The target is a DUF4829 domain-containing protein from Acetoanaerobium.

Target sequence: MENSEALKVLHHLEDLLKQEDNKAIYDLMTHDFKSRVGMDHYLRLEKYRLNLSLPLCLVHIYEASDEKMMLRVKQESKSDHESFANILFVKEEEMWKLSGVLT

Starting nanobody, numbered sequentially along the chain: EVQLVESGGGLVQPGGSLTLSCAASGSIGDLDTVAWYRQAPGKKRELVAGIILGDIIIYMDSVKGRFTISRDNAKNSVYLQMNSLRAEDTAVYYCAAVRPDDGGINIELKYWGQGTLVTVSS

Modelled complex:
């Protein structure tokens, strides 16, 4: 439900990824993540780059509650087979924050 | 170290039901994400159902309404109840998991079982 809200969230993340604006992506992370990983550490290490290949196309919205959702996306694939990813969001202070990527 | 062992696979007719179980060594309550994947011959492994980051429950579209994932921390087990089975559900089903300490922003399921075969055939 609220496909337009999910699309806005996905498009925002995709725009930040296109721009390689890792500072803005960090600001999109949850409080829990930021409490464990500082900005300087986040920017420096490749393991914190999201496992997502642009462009992203929304396939399905999994809604656990009003404050938790997972977006299944089709992503670019180097092979003959389609590639998908699942992007997890939790709502903090009325804003959707990135919680994880599951592929 | 966590070890996962699947059971409950077998041969079933279309429309039938099976319950898959995944028993964990150690406390499964420590596992942040637990999921069932499946792999049919000649296809890539795909996520079927999961309990993600403690409480987000997800299902792939083709199984939604037919499959139910659950966990029982007292029995150290995760279950996949599969109803209204179809031929296209034929696959090896894998249980997979990660601890909170092992996880990062890119969720990498670290622990995998050996798989249990489900065959749906008339």
């Amino acid at each position: 439900m609220e496909n337009s809200e999910a699309l806005k969230v996905l498009h925002h993340l995709e725009d930040l990824l296109k721009q390689e604006d890792n500072k803005a992506i960090y600001d999109l992370m949850t409080h829990d993540f930021k409490s464990r990983v500082g900005m300087d550490h986040y920017l420096r290490l490749e393991k914190y780059r999201l496992n997502l290949s642009l462009p992203l196309c929304l396939v399905h919205i999994y809604e656990a509650s009003d404050e938790k959702m997972m977006l299944r996306v089709k992503q670019e694939s180097k092979s003959d087979h389609e590639s998908f990813a699942n992007i997890l969001f939790v709502k903090e202070e009325e804003m959707w924050k990135l919680s994880g990527v599951l592929t | 170290e966590v070890q996962l062992v699947e059971s409950g696979g077998g041969l079933v007719q279309p429309g039938g039901s099976l319950t898959l179980s995944c028993a964990a060594s150690g406390s499964i309550g420590d596992l942040d994400t637990v999921a069932w994947y499946r792999q049919a011959p000649g296809k890539k492994r795909e996520l079927v159902a999961g309990i993600i980051l403690g409480d987000i429950i997800i299902y792939m579209d083709s199984v939604k309404g037919r499959f139910t994932i659950s966990r029982d921390n007292a029995k150290n087990s995760v279950y996949l109840q599969m109803n209204s089975l179809r031929a296209e559900d034929t696959a090896v089903y894998y249980c997979a998991a990660v601890r909170p300490d092992d996880g990062g922003i890119n969720i990498e399921l670290k622990y995998w079982g050996q798989g249990t075969l489900v065959t749906v055939s008339s």

All structures and binding outcomes described here are computed predictions, not measurements.

The first mutant carries I107M in CDR3, where the binder's Ile107 lies against target Val101 and Leu102 and shares a backbone hydrogen bond with Val101. The mutation is predicted to render the binder neither more nor less potent, so the starting design remains the current lead. Methionine keeps these contacts and also reaches target Leu88 and Gly100, but the extra reach apparently adds little.

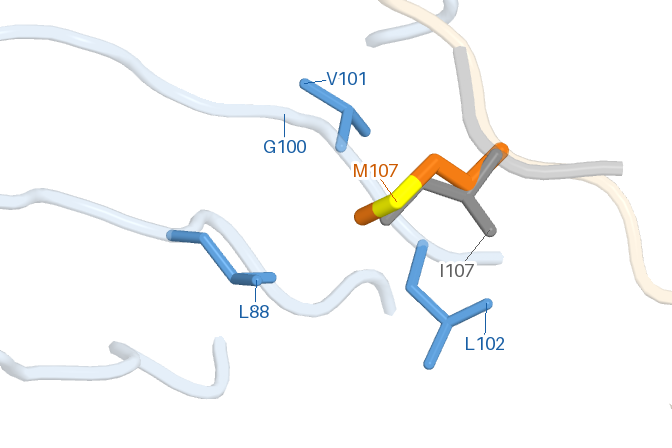
Close-up of I107M, with the old side chain in gray, the new one in orange, and target Leu88, Gly100, Val101 and Leu102 in blue. Here and below, any dashes link polar atoms that lie close in one sampled model; only those that persist from model to model count as bonds in the text.

I107L replaces the same isoleucine, beside target Val101 and Leu102, with its isomer. Once it is in the sequence, affinity is expected to be about the same, and the lead stands. Leucine reproduces both the packing and the backbone bond, suggesting that this position accepts aliphatic side chains of several shapes.

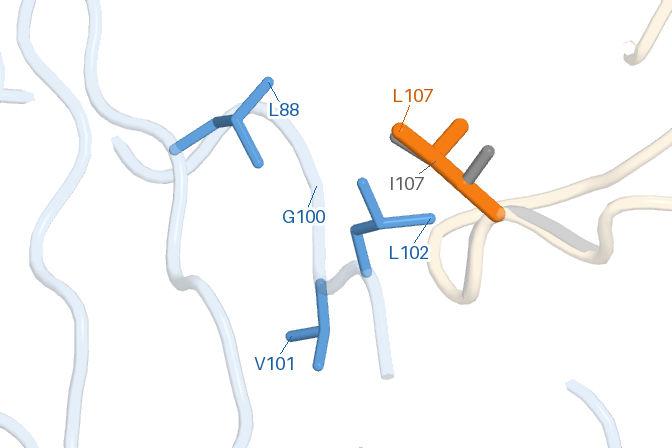
I107L with target Leu88, Gly100, Val101 and Leu102.

L53N puts a polar amide in place of a CDR2 leucine that rests on target Leu88 and Ser99. This mutant's predicted binding is stronger than that of the current lead, which it replaces. Asn53 only grazes target Ser99. Elsewhere, binder Ile58 gains contact with target Ala64, and binder Ile107 trades its packing on target Val101 for a backbone hydrogen bond with target Thr103. The benefit may come from this resettling of the loops, since the asparagine's own contacts do not explain it.

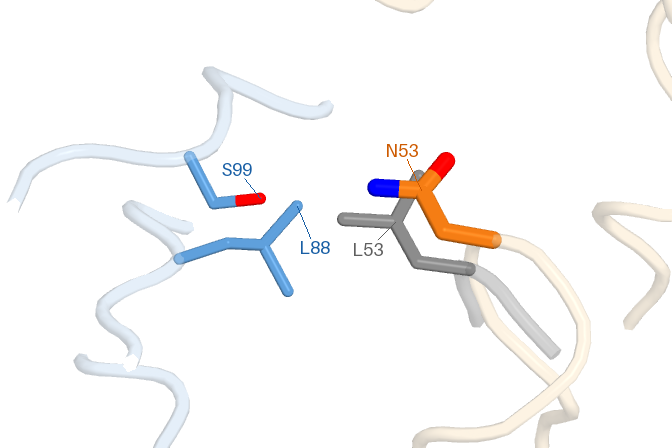
L53N with target Leu88 and Ser99.

I57L alters a CDR2 residue that only brushes target Ala64. With the binder modified in this way, computed affinity holds steady, and the mutation is not kept. Leucine makes the same marginal contact, so the side chain probably contributes little in either form.

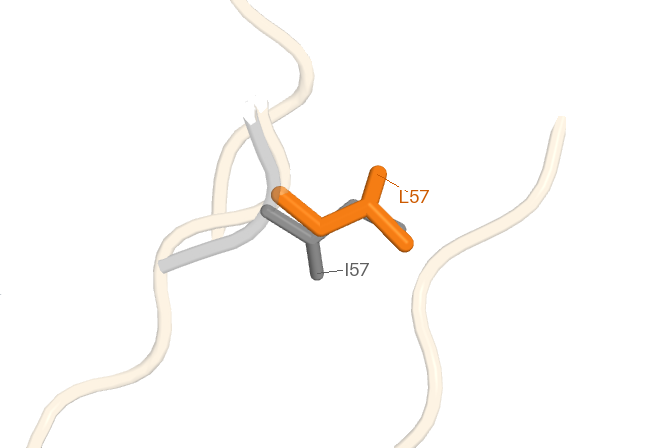
I57L, with no target residue near enough to be drawn.

I56D introduces a negative charge where the lead's Ile56, in CDR2, meets target Leu88. The mutant's predicted affinity sinks below that of the current lead, and isoleucine stays. Asp56 instead forms a salt bridge with target Lys68, while binder Asn53 bonds to the backbone of target Ser99 and binder Met60 meets target Tyr62. These gains apparently fail to repay the lost hydrophobic contact and the cost of stripping water from a carboxylate.

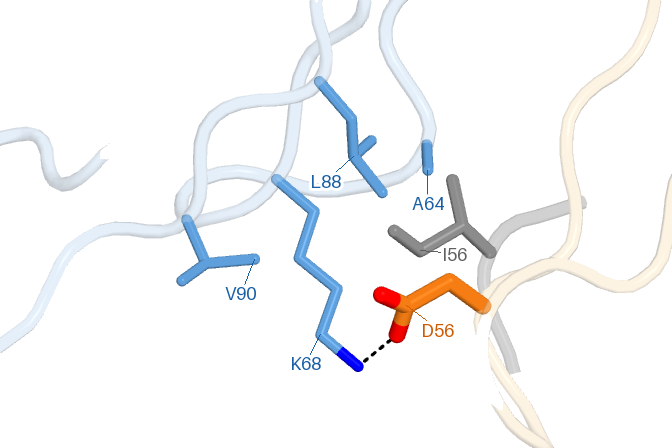
I56D with target Ala64, Lys68, Leu88 and Val90.

The next mutant combines I58F and N106W. In CDR2, Ile58 sits against target Tyr62, Ala64 and Met70. In CDR3, Asn106 hydrogen-bonds to the backbone of target Lys47, Arg49 and Asn51 and lies against target Leu50 and Asn51. With both mutations, the binder is predicted to rank far below the current lead, and neither is kept. Phe58 retains only target Met70. Trp106 gives up the hydrogen bonds to spread over target Leu50, Leu52, Val101 and Thr103, and binder Ile107 loses its bond to Thr103. Lost polar anchoring is a plausible cause, although this mutant cannot separate the two changes.

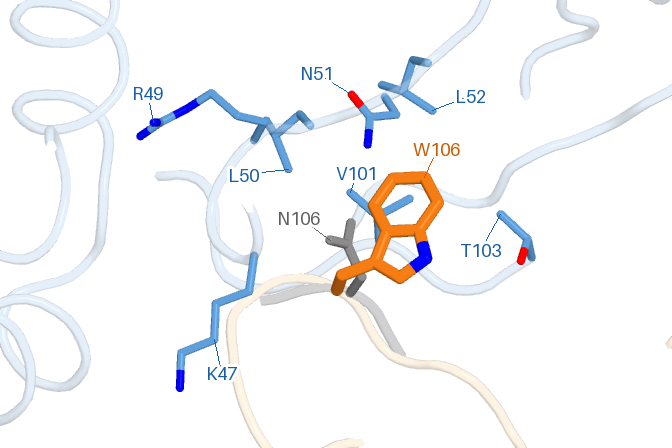
N106W with target Lys47, Arg49, Leu50, Asn51, Leu52, Val101 and Thr103.

L109Q changes a CDR3 leucine that leans on target Leu102. It renders the binder less potent in the prediction and is dropped. Glutamine hardly reaches Leu102, and binder Ile58 loses contact with target Ala64. A polar amide is probably a poor partner for the target's leucine.

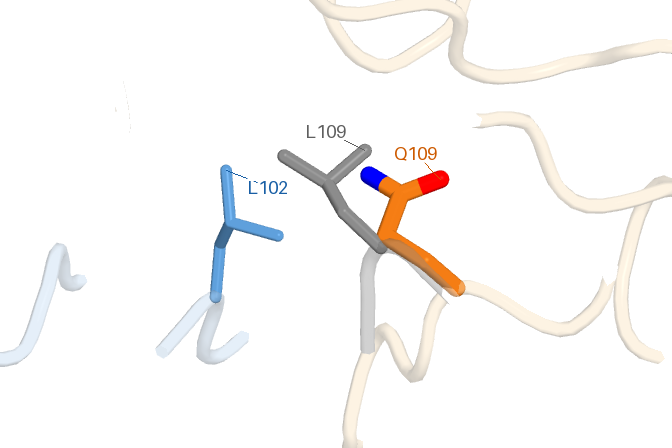
L109Q with target Leu102.

I58V shortens the binder side chain that spans target Tyr62, Ala64 and Met70. Once valine is in place, modelled affinity is essentially unchanged, and the lead keeps isoleucine. Val58 still touches target Tyr62 and Met70, which suggests that the Ala64 contact is dispensable.

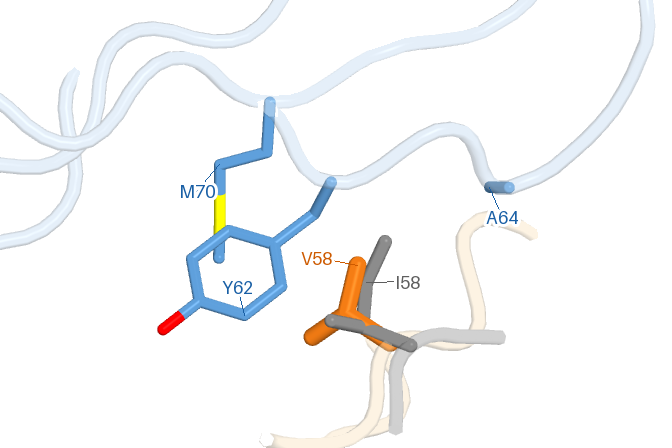
I58V with target Tyr62, Ala64 and Met70.

N106H replaces the binder asparagine that bonds to the backbone of target Lys47, Arg49 and Asn51. This mutant's computed binding is far weaker than that of the current lead, and it is set aside. Histidine keeps only the bond to target Arg49 and the packing on Leu50, and binder Ile107 again loses its bond to target Thr103. Polarity alone seems insufficient, probably because a ring cannot match the compact amide's hydrogen-bonding geometry.

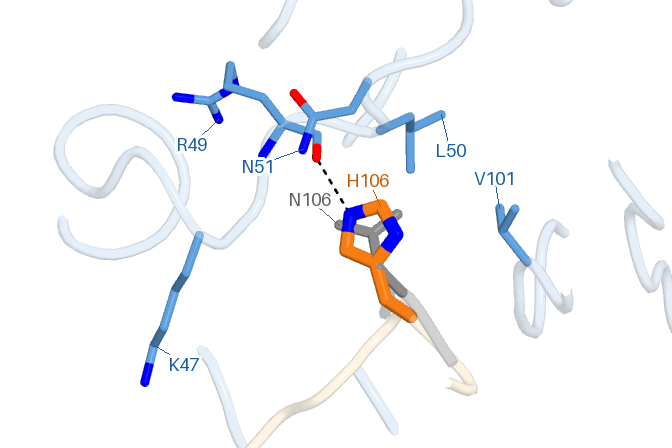
N106H with target Lys47, Arg49, Leu50, Asn51 and Val101.

G103Q and N106M together change a CDR3 glycine that skims target Arg36 and Tyr48 and the same backbone-binding asparagine. Through this pair of changes, predicted affinity falls, and the lead stands. Gln103 finds no stable contact, while Met106 lies on target Leu50, Asn51 and Val101 without hydrogen bonds. The loss of those bonds is the likelier cause, though the glutamine's effect is not isolated.

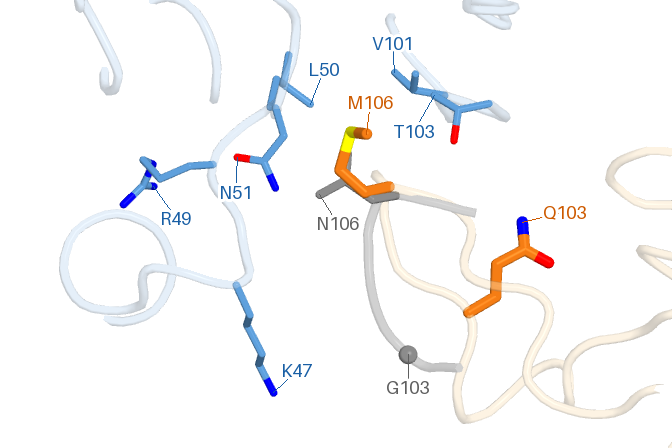
N106M and G103Q with target Lys47, Arg49, Leu50, Asn51, Val101 and Thr103.

I52F enlarges a CDR2 residue that contacts target Leu88. The mutant's predicted affinity rises above that of the current lead, and it becomes the lead, carrying I52F and L53N. The phenyl ring spans target Leu88 and Leu102. Binder Asn53 now hydrogen-bonds to both the backbone and side chain of target Ser99, and binder Ile56 reaches target Val90. The larger ring probably covers this hydrophobic strand surface more fully and helps seat its neighbours.

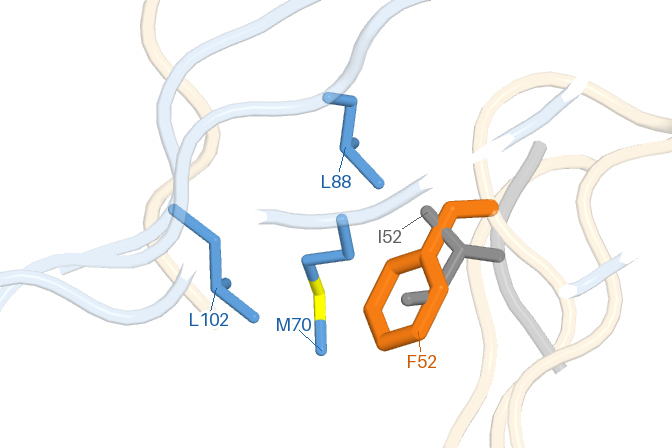
I52F with target Met70, Leu88 and Leu102.

R99G and L109F are paired in CDR3, where Arg99 has no lasting contact with the target and Leu109 touches target Leu102. With both, the binder is predicted to rank above the current lead, and both are carried forward. Gly99 also makes no stable contact, Phe109 stays on target Leu102, and binder Met60 gains contact with target Tyr62. The ring may cover the leucine better, or glycine may let the loop settle more easily, but neither can be credited alone.

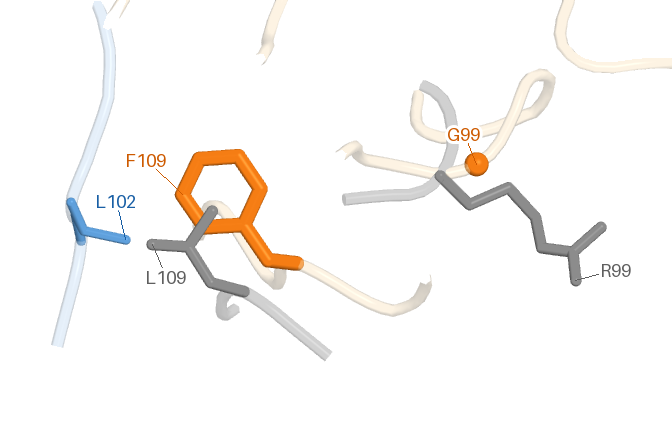
L109F and R99G with target Leu102.

G103S adds a small side chain to binder Gly103, whose backbone in this lead hydrogen-bonds to target Arg36. The mutation leaves predicted potency about where it was and is not adopted. Serine lacks that bond and only lightly touches target Phe33, Lys47 and Tyr48, so the bond to Arg36 appears to matter little.

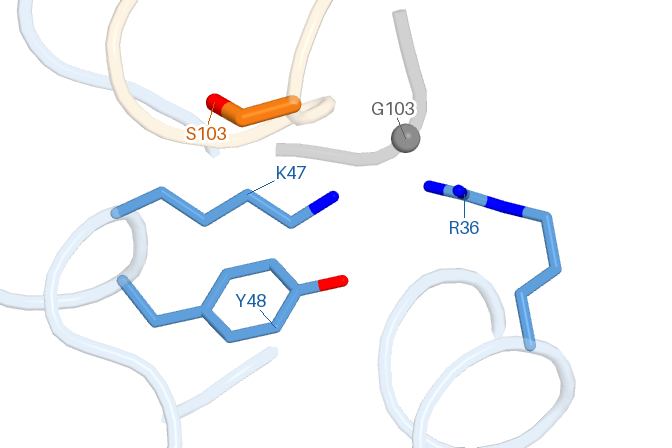
G103S with target Arg36, Lys47 and Tyr48.

N106W is now made alone, replacing the amide that bonds to target Lys47, Arg49 and Asn51. Once it is in the sequence, affinity is expected to be far lower, and the lead is unchanged. Tryptophan rests on target Leu50, Val101 and Thr103 but makes none of those bonds. It is thus damaging even without I58F, probably because nonpolar bulk cannot satisfy the target's backbone polar groups.

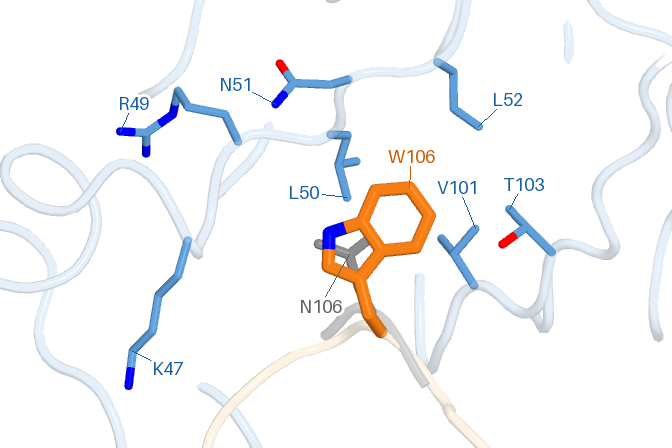
N106W with target Lys47, Arg49, Leu50, Asn51, Leu52, Val101 and Thr103.

I107Y and F109V change two CDR3 residues that touch target Leu102, with Ile107 also lying against target Val101 and pairing with its backbone. The double mutant's modelled binding is far weaker than that of the current lead, and it is discarded. Tyr107 keeps its contacts and adds target Gly100 and a backbone bond to target Thr103, but Val109 has no steady partner. In CDR2, Asn53 loses its bond to the backbone of target Ser99, Asp55 its backbone bond to target Lys68, and Ile56 its contact with target Val90. Valine may be too short, tyrosine may disturb CDR2, or both.

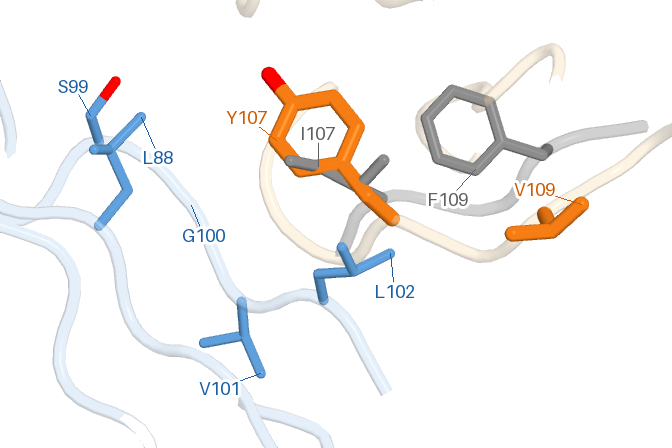
I107Y and F109V with target Leu88, Ser99, Gly100, Val101 and Leu102.

F52I and N106D revert the binder residue spanning target Leu88 and Leu102 and place a carboxylate at the site that bonds to target Lys47, Arg49 and Asn51. With the binder so modified, computed affinity falls sharply, and the lead stands. Ile52 keeps only target Leu88, and Asp106 merely grazes target Asn51 and Val101. A new salt bridge from binder Asp101 to target Arg36 does not compensate. Aspartate has asparagine's shape but cannot donate hydrogen bonds to backbone carbonyls, which probably compounds the cost of losing the phenyl ring.

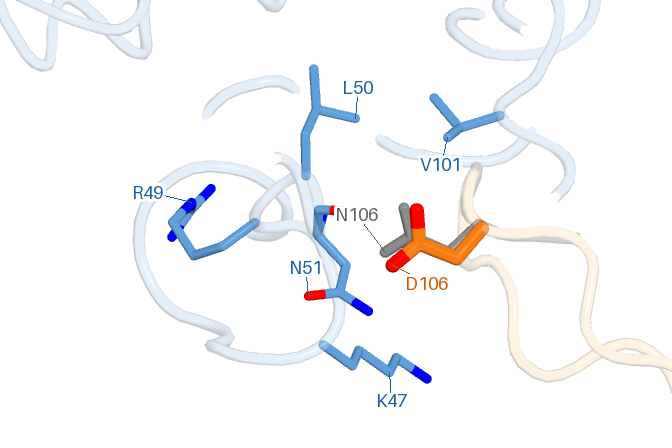
N106D with target Lys47, Arg49, Leu50, Asn51 and Val101.

I105Y and I107Y replace two CDR3 isoleucines that pair with the backbone of target Val101. Ile105 nestles among target Met29, Phe33, Leu50, Leu98, Ser99 and Gly100, while Ile107 lies on target Val101 and Leu102. With both tyrosines, the binder is predicted to rank far below the current lead, and neither is kept. Tyr105 gains a hydrogen bond to target Thr30 but loses Leu50. Tyr107 shifts its packing from target Val101 to Gly100 and adds a backbone bond to target Thr103. The pairing with Val101 survives, so the polar rings may simply fit these sites poorly, though their separate effects are unknown.

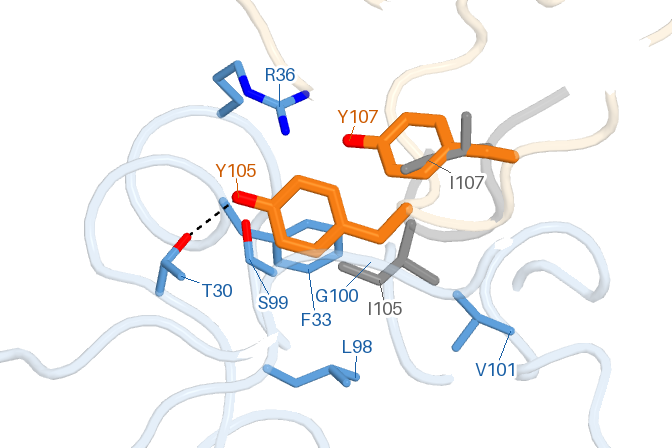
I105Y and I107Y with target Thr30, Phe33, Arg36, Leu98, Ser99, Gly100 and Val101.

The best design overall carries I52F, L53N, R99G and L109F. It is predicted to bind far better than the starting nanobody, and its interface is modelled with confidence.

Final sequence: EVQLVESGGGLVQPGGSLTLSCAASGSIGDLDTVAWYRQAPGKKRELVAGIFNGDIIIYMDSVKGRFTISRDNAKNSVYLQMNSLRAEDTAVYYCAAVGPDDGGINIEFKYWGQGTLVTVSS

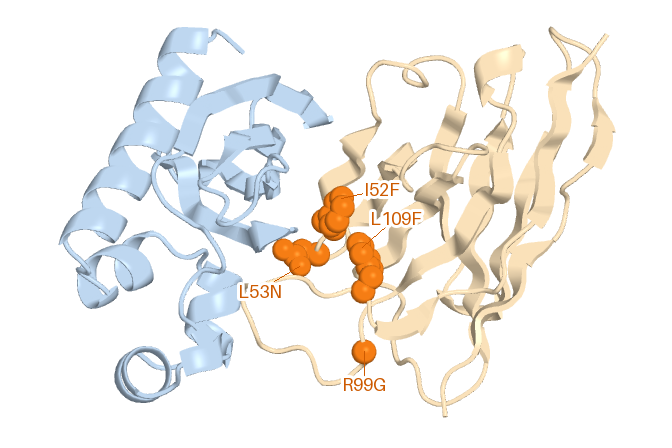
The whole final complex, with the target in pale blue, the binder in pale orange, and side chains that differ from the start as orange spheres.

Against this target, the predictions favor a CDR3 that pairs with the strand at target Val101 through binder positions 105 and 107. Isoleucine at 105 fills the hydrophobic site around target Met29, Phe33, Leu50 and Leu98, while isoleucine, leucine and methionine serve about equally at 107. Between them, binder Asn106 is the clearest requirement: its amide holds the backbone of target Lys47, Arg49 and Asn51, and every mutant lacking it is predicted to bind more weakly.

The predictions also favor hydrophobic cover for the target's strands. This means phenylalanine at binder position 52 over target Leu88 and Leu102, a large nonpolar residue at binder position 109 against Leu102, and isoleucine or valine at binder position 58 on target Tyr62 and Met70. Phenylalanine at 109 is supported only together with binder Gly99. Polar residues suit the neighbouring sites, with binder Asn53 at target Ser99 and the unvaried binder Asp55 at target Lys68.

The binder changes to avoid are replacing Asn106, placing aspartate at 56 and placing glutamine at 109. Tyrosine at 105 or 107, valine at 109 and phenylalanine at 58 are suspect, although each appears only in double mutants. New salt bridges and added bulk are not predicted to make up for lost bonds to the target's backbone or lost hydrophobic contact.